# Nanobody substitutions against phosphoribosyl-AMP cyclohydrolase

The nanobody covers a surface of bacterial phosphoribosyl-AMP cyclohydrolase made of the N-terminal segment, a helix bearing leucines and arginines, a basic strand and nearby loops. All structures and outcomes here are computed predictions, untested by experiment.

Target: MRVDLKFDEKGLVAAVVQDHASREVLMVGWMDREALRRTLTEGRVTFWSRSRREYWRKGDTSGHYQYVKRVSLDCDGDALLVEVDQVGAACHTGTRTCFEAGGDLGAVVGERP

Starting nanobody: EVQLAESGGGLVEPGGSLRLSCAASGRAFIIYMMGWGRQAPGKQRELVATIWRAGNTDYVDSVKGRFTISRDNAKNTVYLQMNSLKPEDTAVYYCNARILLEDGSVEDSWGQGTQVTVSS

A model of the two together, with the target as the first chain:
Amino acid sequence: MRVDLKFDEKGLVAAVVQDHASREVLMVGWMDREALRRTLTEGRVTFWSRSRREYWRKGDTSGHYQYVKRVSLDCDGDALLVEVDQVGAACHTGTRTCFEAGGDLGAVVGERP
Amino acid sequence: EVQLAESGGGLVEPGGSLRLSCAASGRAFIIYMMGWGRQAPGKQRELVATIWRAGNTDYVDSVKGRFTISRDNAKNTVYLQMNSLKPEDTAVYYCNARILLEDGSVEDSWGQGTQVTVSS
């Protein structure tokens, strides 16, 4: 069976990176076709940096590697879930996830409507 | 199209061992992952062990420590060593391969299956 992945108009797809064991969402990054090819064949997550216009393999500088455990598509085929064995902190700020220090836009408390 | 040929299934007593093999053949550009799924009667097929081209492995909890997946890249063959087998491991075992095509799409291929029966 062939699985079609849909890249956006800039040739990118969003990759949601999740800790395979804890199920925490660690970060979101972007991949073009080559970044995805490297991720799948090398077993370590590679992103395309939109701002630096270069590839970066997570952990090459910090040692905080992301070893690929599973890659799946969302229902529309236009986003990836990348489950990883995360060494150390995923965020360059030093937190395990990038969603711990970015701020809080609020939460709903009490009964659902 | 990739062809997958499984072998090594059979009948075994609880606590016994089996070794499954699967050889991949046909045209493929990059088989980035191989694995084994299983389907018990009345159940959905579940992927129980995977091995990536780079050597990364993953197992479902129910088989960790009992099953070992390995890969021979020269033979395009994947193996599943199954030790300490339990009746709940009874299922048809399917070889799986995931292929990255030149256009960046993914092909998911499954074999015909081999029966594993664990019964006293």

Numbering runs sequentially along each chain, without an antibody scheme. Initially, CDR1 meets target helix residues L40 and T41, CDR2 covers the target strand around K69, and CDR3 pairs with the backbone of target M1 and V3. Each candidate modifies the current lead, beginning with this design.

## Candidate 1: Y to V at position 32, N to M at 56, D to W at 58

Binder Y32 touches target L40, N56 hydrogen-bonds to the backbone of target G43 and V68, and D58 engages target H20 and K69. The model suggests that these substitutions leave affinity far lower. No reliable pose emerges, perhaps because hydrophobic side chains cannot replace the polar contacts.

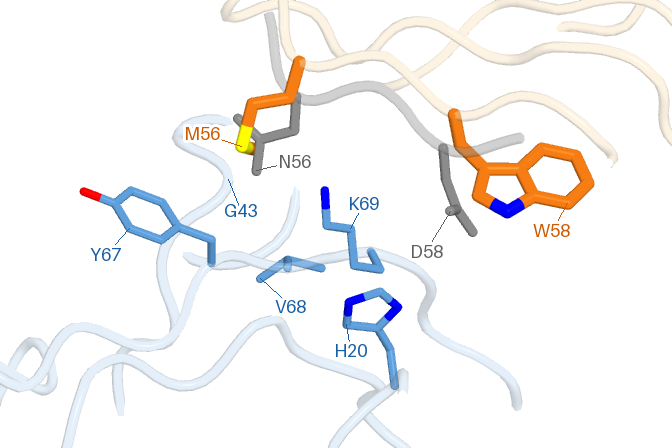
N to M at 56 and D to W at 58 near target H20, G43 and K69, with old side chains gray, new ones orange and target residues blue. Dashes in these pictures mark polar contacts in a single prediction; some don't hold up in repeat predictions, and the text doesn't count them.

## Candidate 2: W to F at position 52, D to N at 58

Binder W52 spans target L40 and V68 through V71, while D58 hydrogen-bonds to target H20 and salt-bridges K69. Put simply, the pair is predicted to make this binder stick more tightly, and it becomes the current lead. F52 rests on target V68, and N58 keeps both partners without the charge. These reduced contacts do not explain the gain.

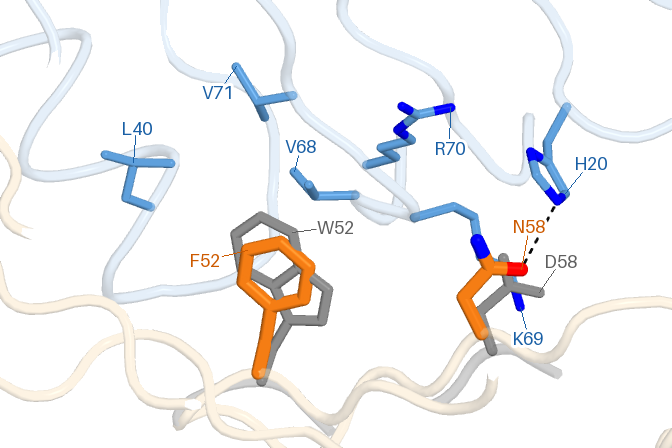
W to F at 52 and D to N at 58 near target H20, V68 and K69.

## Candidate 3: R to K at position 53, L to W at 100

Binder R53 grazes target T41, and L100 touches target R37. Next to the current lead, this variant is predicted to bind better, and both substitutions carry forward. K53 remains peripheral, but W100 covers target R33, L36, R37 and L40, and binder G104 gains a backbone hydrogen bond to R33. The broad indole probably suits the helix's leucines and arginine stems, though its effect is not isolated.

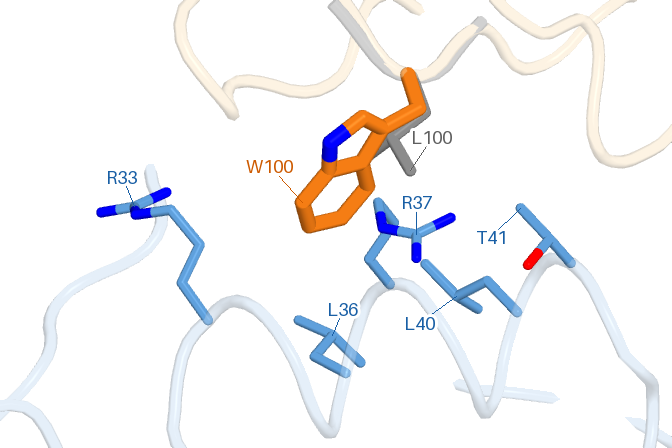
L to W at 100 near target R33, L36, R37 and L40.

## Candidate 4: F to V at position 52, N to P at 56, W to V at 100

In the current lead, F52 contacts target L40, V68 and K69, N56 bonds to target backbone, and W100 covers the helix. These substitutions may render the binder far less potent in predicted binding. Its placement becomes uncertain, plausibly because valines cover less surface and proline cannot donate hydrogen bonds.

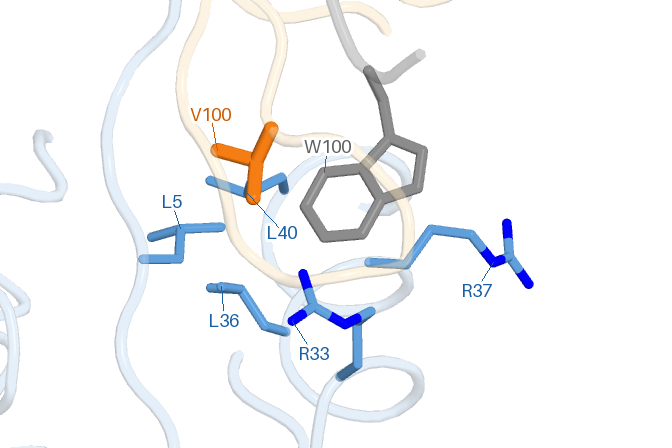
W to V at 100, overlaid on the earlier pose, near target L36 and L40.

## Candidate 5: Y to L at position 32, F to I at 52

Binder Y32 lies against target L40 and T41, and F52 bridges L40 and the target strand. Modelled affinity falls sharply. No dependable pose remains, suggesting that hydrophobicity alone cannot replace one or both rings.

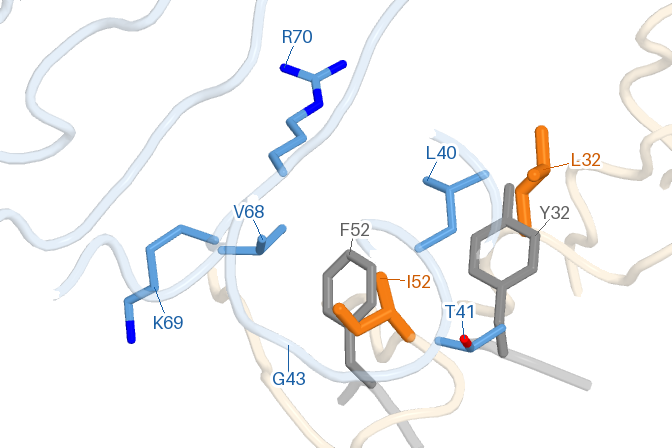
F to I at 52 and Y to L at 32 near target L40 and V68.

## Candidate 6: N to Y at position 58, L to E at 101, V to Y at 106

Binder N58 bonds to target H20, L101 touches target R2, and V106 pairs with target V3. The variant is expected to stick far less tightly. It cannot be placed confidently, and crowding by the tyrosines is one possible cause.

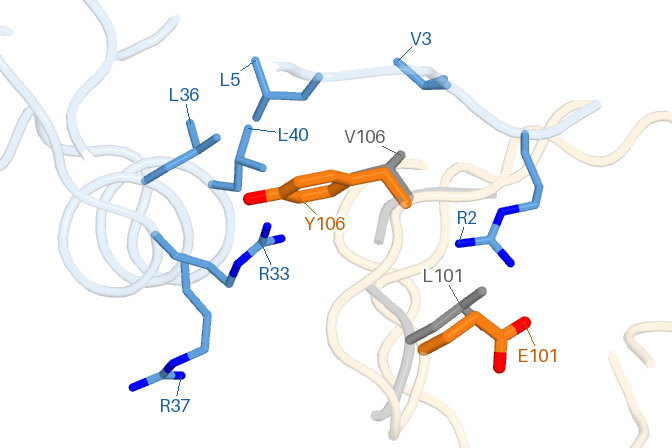
V to Y at 106 and L to E at 101 near target R2 and V3.

## Candidate 7: V to Q at position 106, E to W at 107

Binder V106 sits against target V3, while E107 skims target M1 and R2. Next to the current lead, predicted binding is far worse. Q106 preserves the V3 contacts and W107 lies on M1 and R2, but binder L101 loses R2. Tryptophan may displace that leucine, or glutamine may be too polar here.

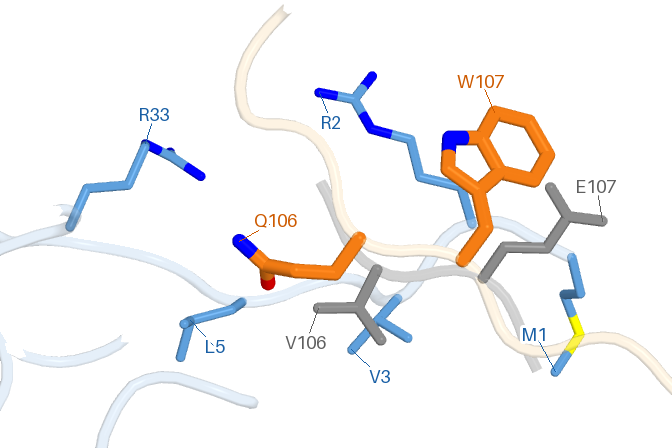
V to Q at 106 and E to W at 107 near target M1, R2 and V3.

## Candidate 8: Y to I at position 32, N to L at 58

Binder Y32 meets target L40 and T41, and N58 meets target H20 and K69. The substitutions are predicted to render binding far less potent. No convincing pose forms, possibly reflecting the loss of both a ring and a hydrogen-bonding amide.

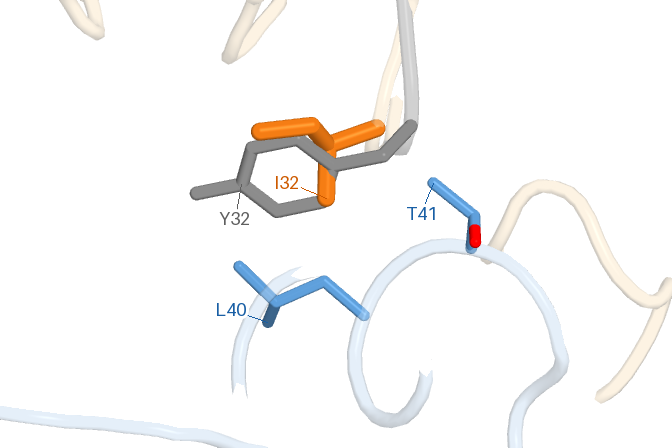
Y to I at 32, overlaid on the earlier pose, near target L40 and T41.

## Candidate 9: G to Y at position 104, E to M at 107

Binder G104 bonds through its backbone to target R33, while E107 brushes the target's N-terminus. The model suggests much lower affinity. The pose is unresolved, perhaps because the loop needs glycine's small size or flexibility.

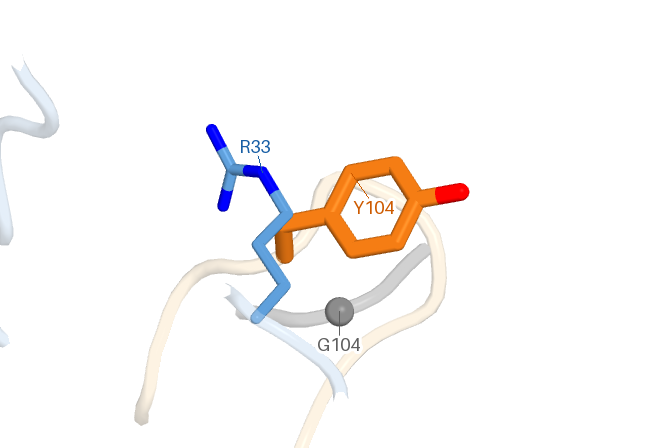
G to Y at 104 near target R33.

## Candidate 10: T to A at position 57, V to I at 106

Binder T57 and V106 make backbone hydrogen bonds to target K69 and V3, respectively. Put simply, the binder is predicted to stick about as before, so the current lead stays. Both bonds and the V3 packing persist, probably because these modest side-chain changes leave the backbone undisturbed.

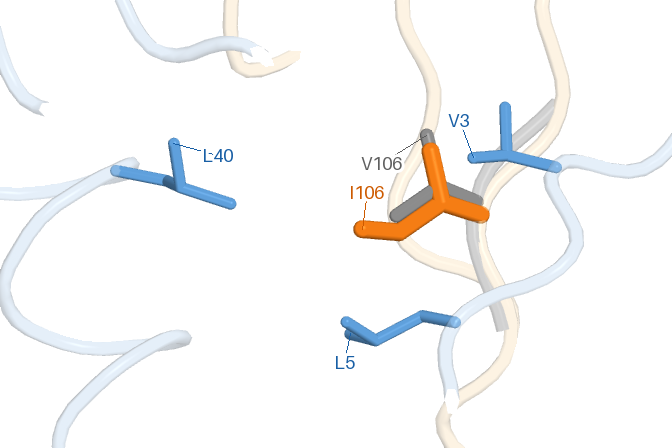
V to I at 106 near target V3, L5 and L40.

## Candidate 11: L to Y at position 101, D to G at 103, G to K at 104

Binder L101 touches target R2, D103 salt-bridges it, and G104 bonds to target R33. Against the current lead, computed binding is far worse. No trustworthy pose appears; removing an acid and adding lysine near two arginines is plausibly unfavorable.

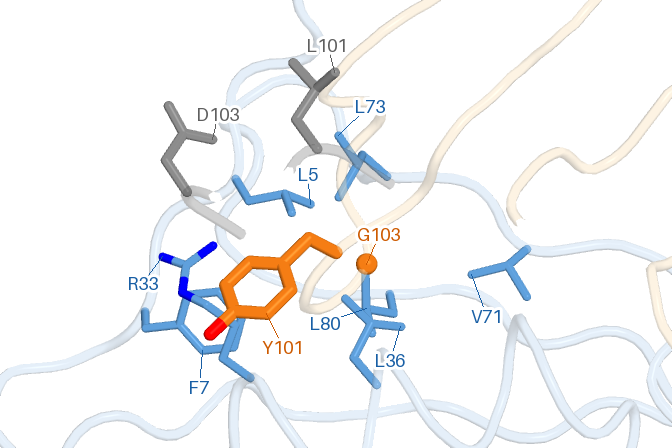
L to Y at 101 and D to G at 103, overlaid on the earlier pose, near target L5, F7 and R33.

## Candidate 12: Y to R at position 32, L to T at 101, D to W at 103

Binder Y32 rests on the target helix, while L101 and D103 hold target R2. These substitutions are expected to render binding much less potent. The model settles on no clear pose, possibly because packing and charge complementarity suffer together.

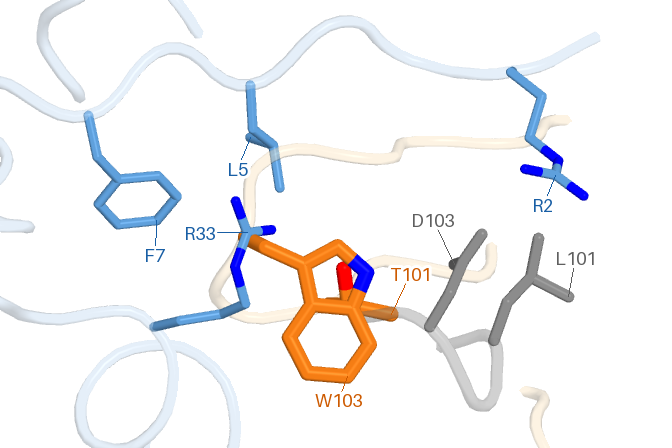
D to W at 103 and L to T at 101, overlaid on the earlier pose, near target R2 and R33.

## Candidate 13: Y to W at position 32, K to Y at 53

Binder Y32 covers target L40 and T41, while K53 scarcely reaches T41. The model suggests that affinity ends up far lower. W32 keeps L40 and Y53 takes T41, but binder N58 loses its K69 packing and G104 its R33 bond. Binder R98 also approaches the like-charged target R70. The larger rings may shift the whole interface.

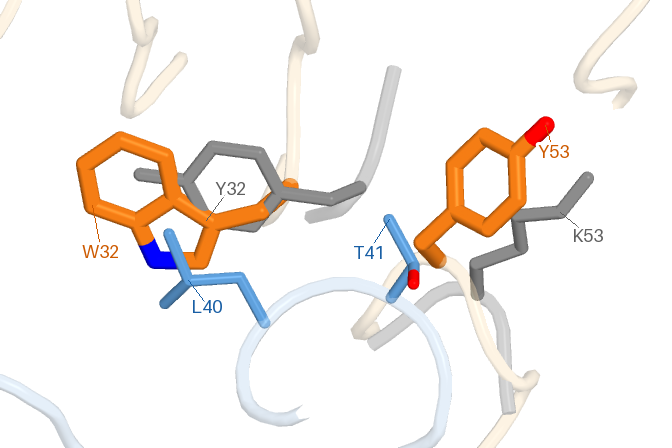
Y to W at 32 and K to Y at 53 near target L40 and T41.

## Candidate 14: L to D at position 101, V to L at 106

Binder L101 leans on target R2, and V106 pairs with target V3. The variant is predicted to stick less tightly. D101 finds no stable partner despite its charge, and L106 trades the V3 pairing for glancing contacts. Side-chain shape appears to matter along this segment.

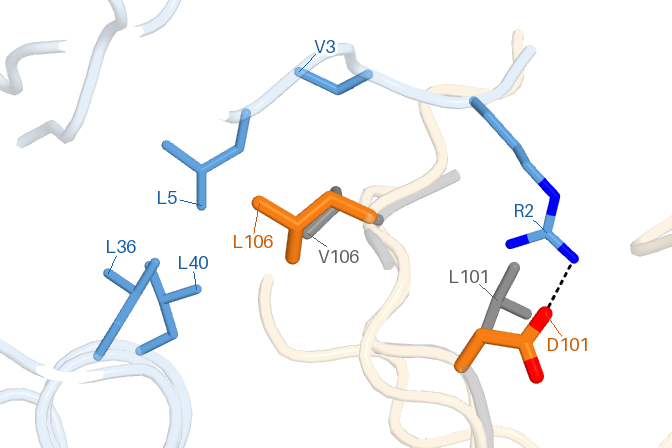
V to L at 106 and L to D at 101 near target R2 and V3.

## Candidate 15: Y to S at position 32, F to W at 52, K to Y at 53

Binder Y32 and F52 share target L40, and K53 grazes target T41. Next to the current lead, this variant is modelled to bind far worse, with no reliable pose. Since the starting design accommodates W52, the other substitutions are likelier causes.

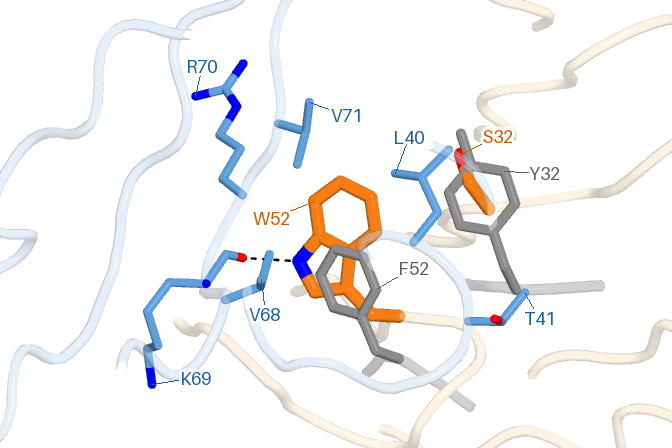
F to W at 52 and Y to S at 32 near target L40, T41 and V68.

## Candidate 16: R to K at position 98, V to I at 106, D to S at 108

Binder R98 has no consistent target contact, while V106 and D108 pair with the backbone of target V3 and M1. These substitutions may render the binder more potent in predicted binding, and all three enter the current lead. I106 and S108 keep the same contacts and K98 stays unengaged, leaving the gain unexplained.

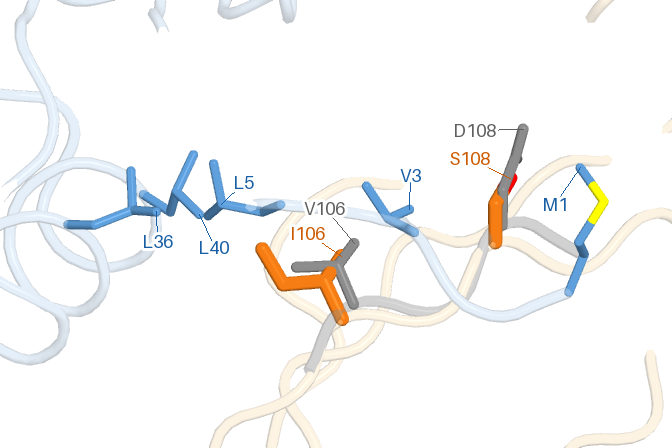
V to I at 106 and D to S at 108 near target M1 and V3.

## Candidate 17: L to Y at position 101, G to N at 104

Binder L101 contacts target R2, and G104 bonds to target R33. The model suggests far lower affinity. Y101 retains R2 and N104 engages target L5, F7 and R33, but CDR2 loses L40 packing and hydrogen bonds to target V68 and H20. The new CDR3 contacts may pull CDR2 out of position.

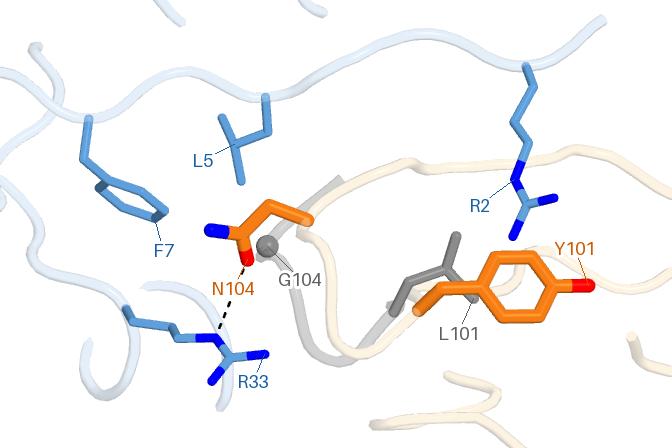
G to N at 104 and L to Y at 101, overlaid in the new pose, near target R2, L5 and R33.

## Candidate 18: N to I at position 56, G to N at 104

Binder N56 bonds to target G43 and V68, and G104 to target R33. Put simply, the binder is expected to stick much less tightly. N104 again bonds to target L5 and R33, but I56 only brushes the surface, and binder T57 and N58 lose their hydrogen bonds. Gains in CDR3 apparently cannot offset a loosened CDR2.

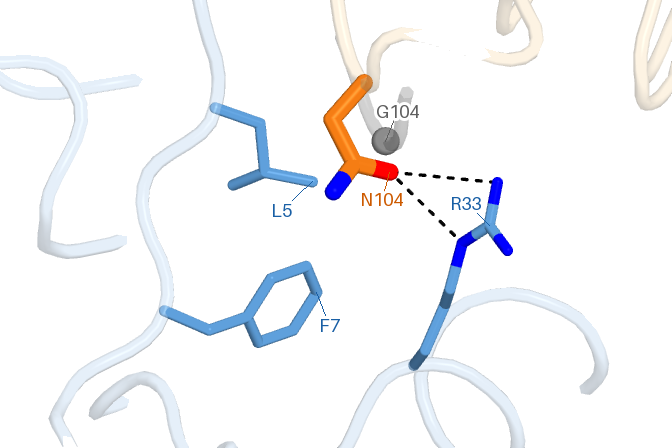
G to N at 104, overlaid in the new pose, near target L5, F7 and R33.

## Candidate 19: N to I at position 56, E to Y at 102

Binder N56 holds the backbone of target G43 and V68, while E102 has no lasting partner. Against the current lead, predicted binding is far worse. Y102 stays unengaged, I56 moves onto target Y67, T57 loses its bond to target K69, and N58 switches its bond from target H20 to K69. This suggests that the N56 amide keeps CDR2 aligned.

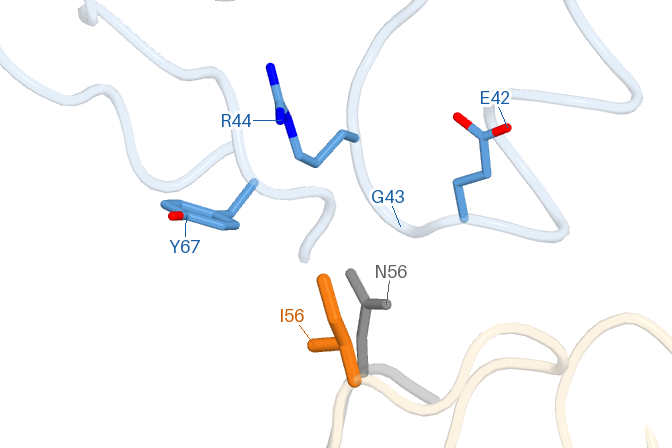
N to I at 56, overlaid in the new pose, near target G43 and Y67.

## The resulting design and the target's preferences

Candidate 16 is the best overall, with far better predicted binding than the start. It carries F52, K53, N58, K98, W100, I106 and S108.

Final nanobody: EVQLAESGGGLVEPGGSLRLSCAASGRAFIIYMMGWGRQAPGKQRELVATIFKAGNTNYVDSVKGRFTISRDNAKNTVYLQMNSLKPEDTAVYYCNAKIWLEDGSIESSWGQGTQVTVSS

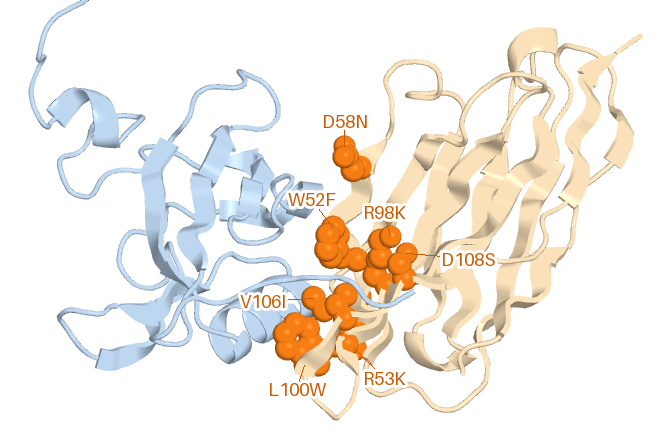
The final complex, with the target pale blue, the binder pale orange and substituted side chains as orange spheres.

The predictions favor three binder aromatics around target L40: Y32, F52 and W100. In CDR2 they favor small amides, with N56 bonding to the backbone of target G43 and V68, and N58 to target H20. In CDR3 they favor hydrophobic L101 and acidic D103 beside target R2, glycine at 104, and a β-branched valine or isoleucine at 106 against target V3. Binder positions 57 and 108 bond through their backbones and appear more tolerant.

The predictions disfavor candidates that replace Y32 or N56, enlarge G104, or add contacts at the expense of CDR2's hydrogen bonds. Because every candidate combines substitutions, these preferences for individual positions remain inferences.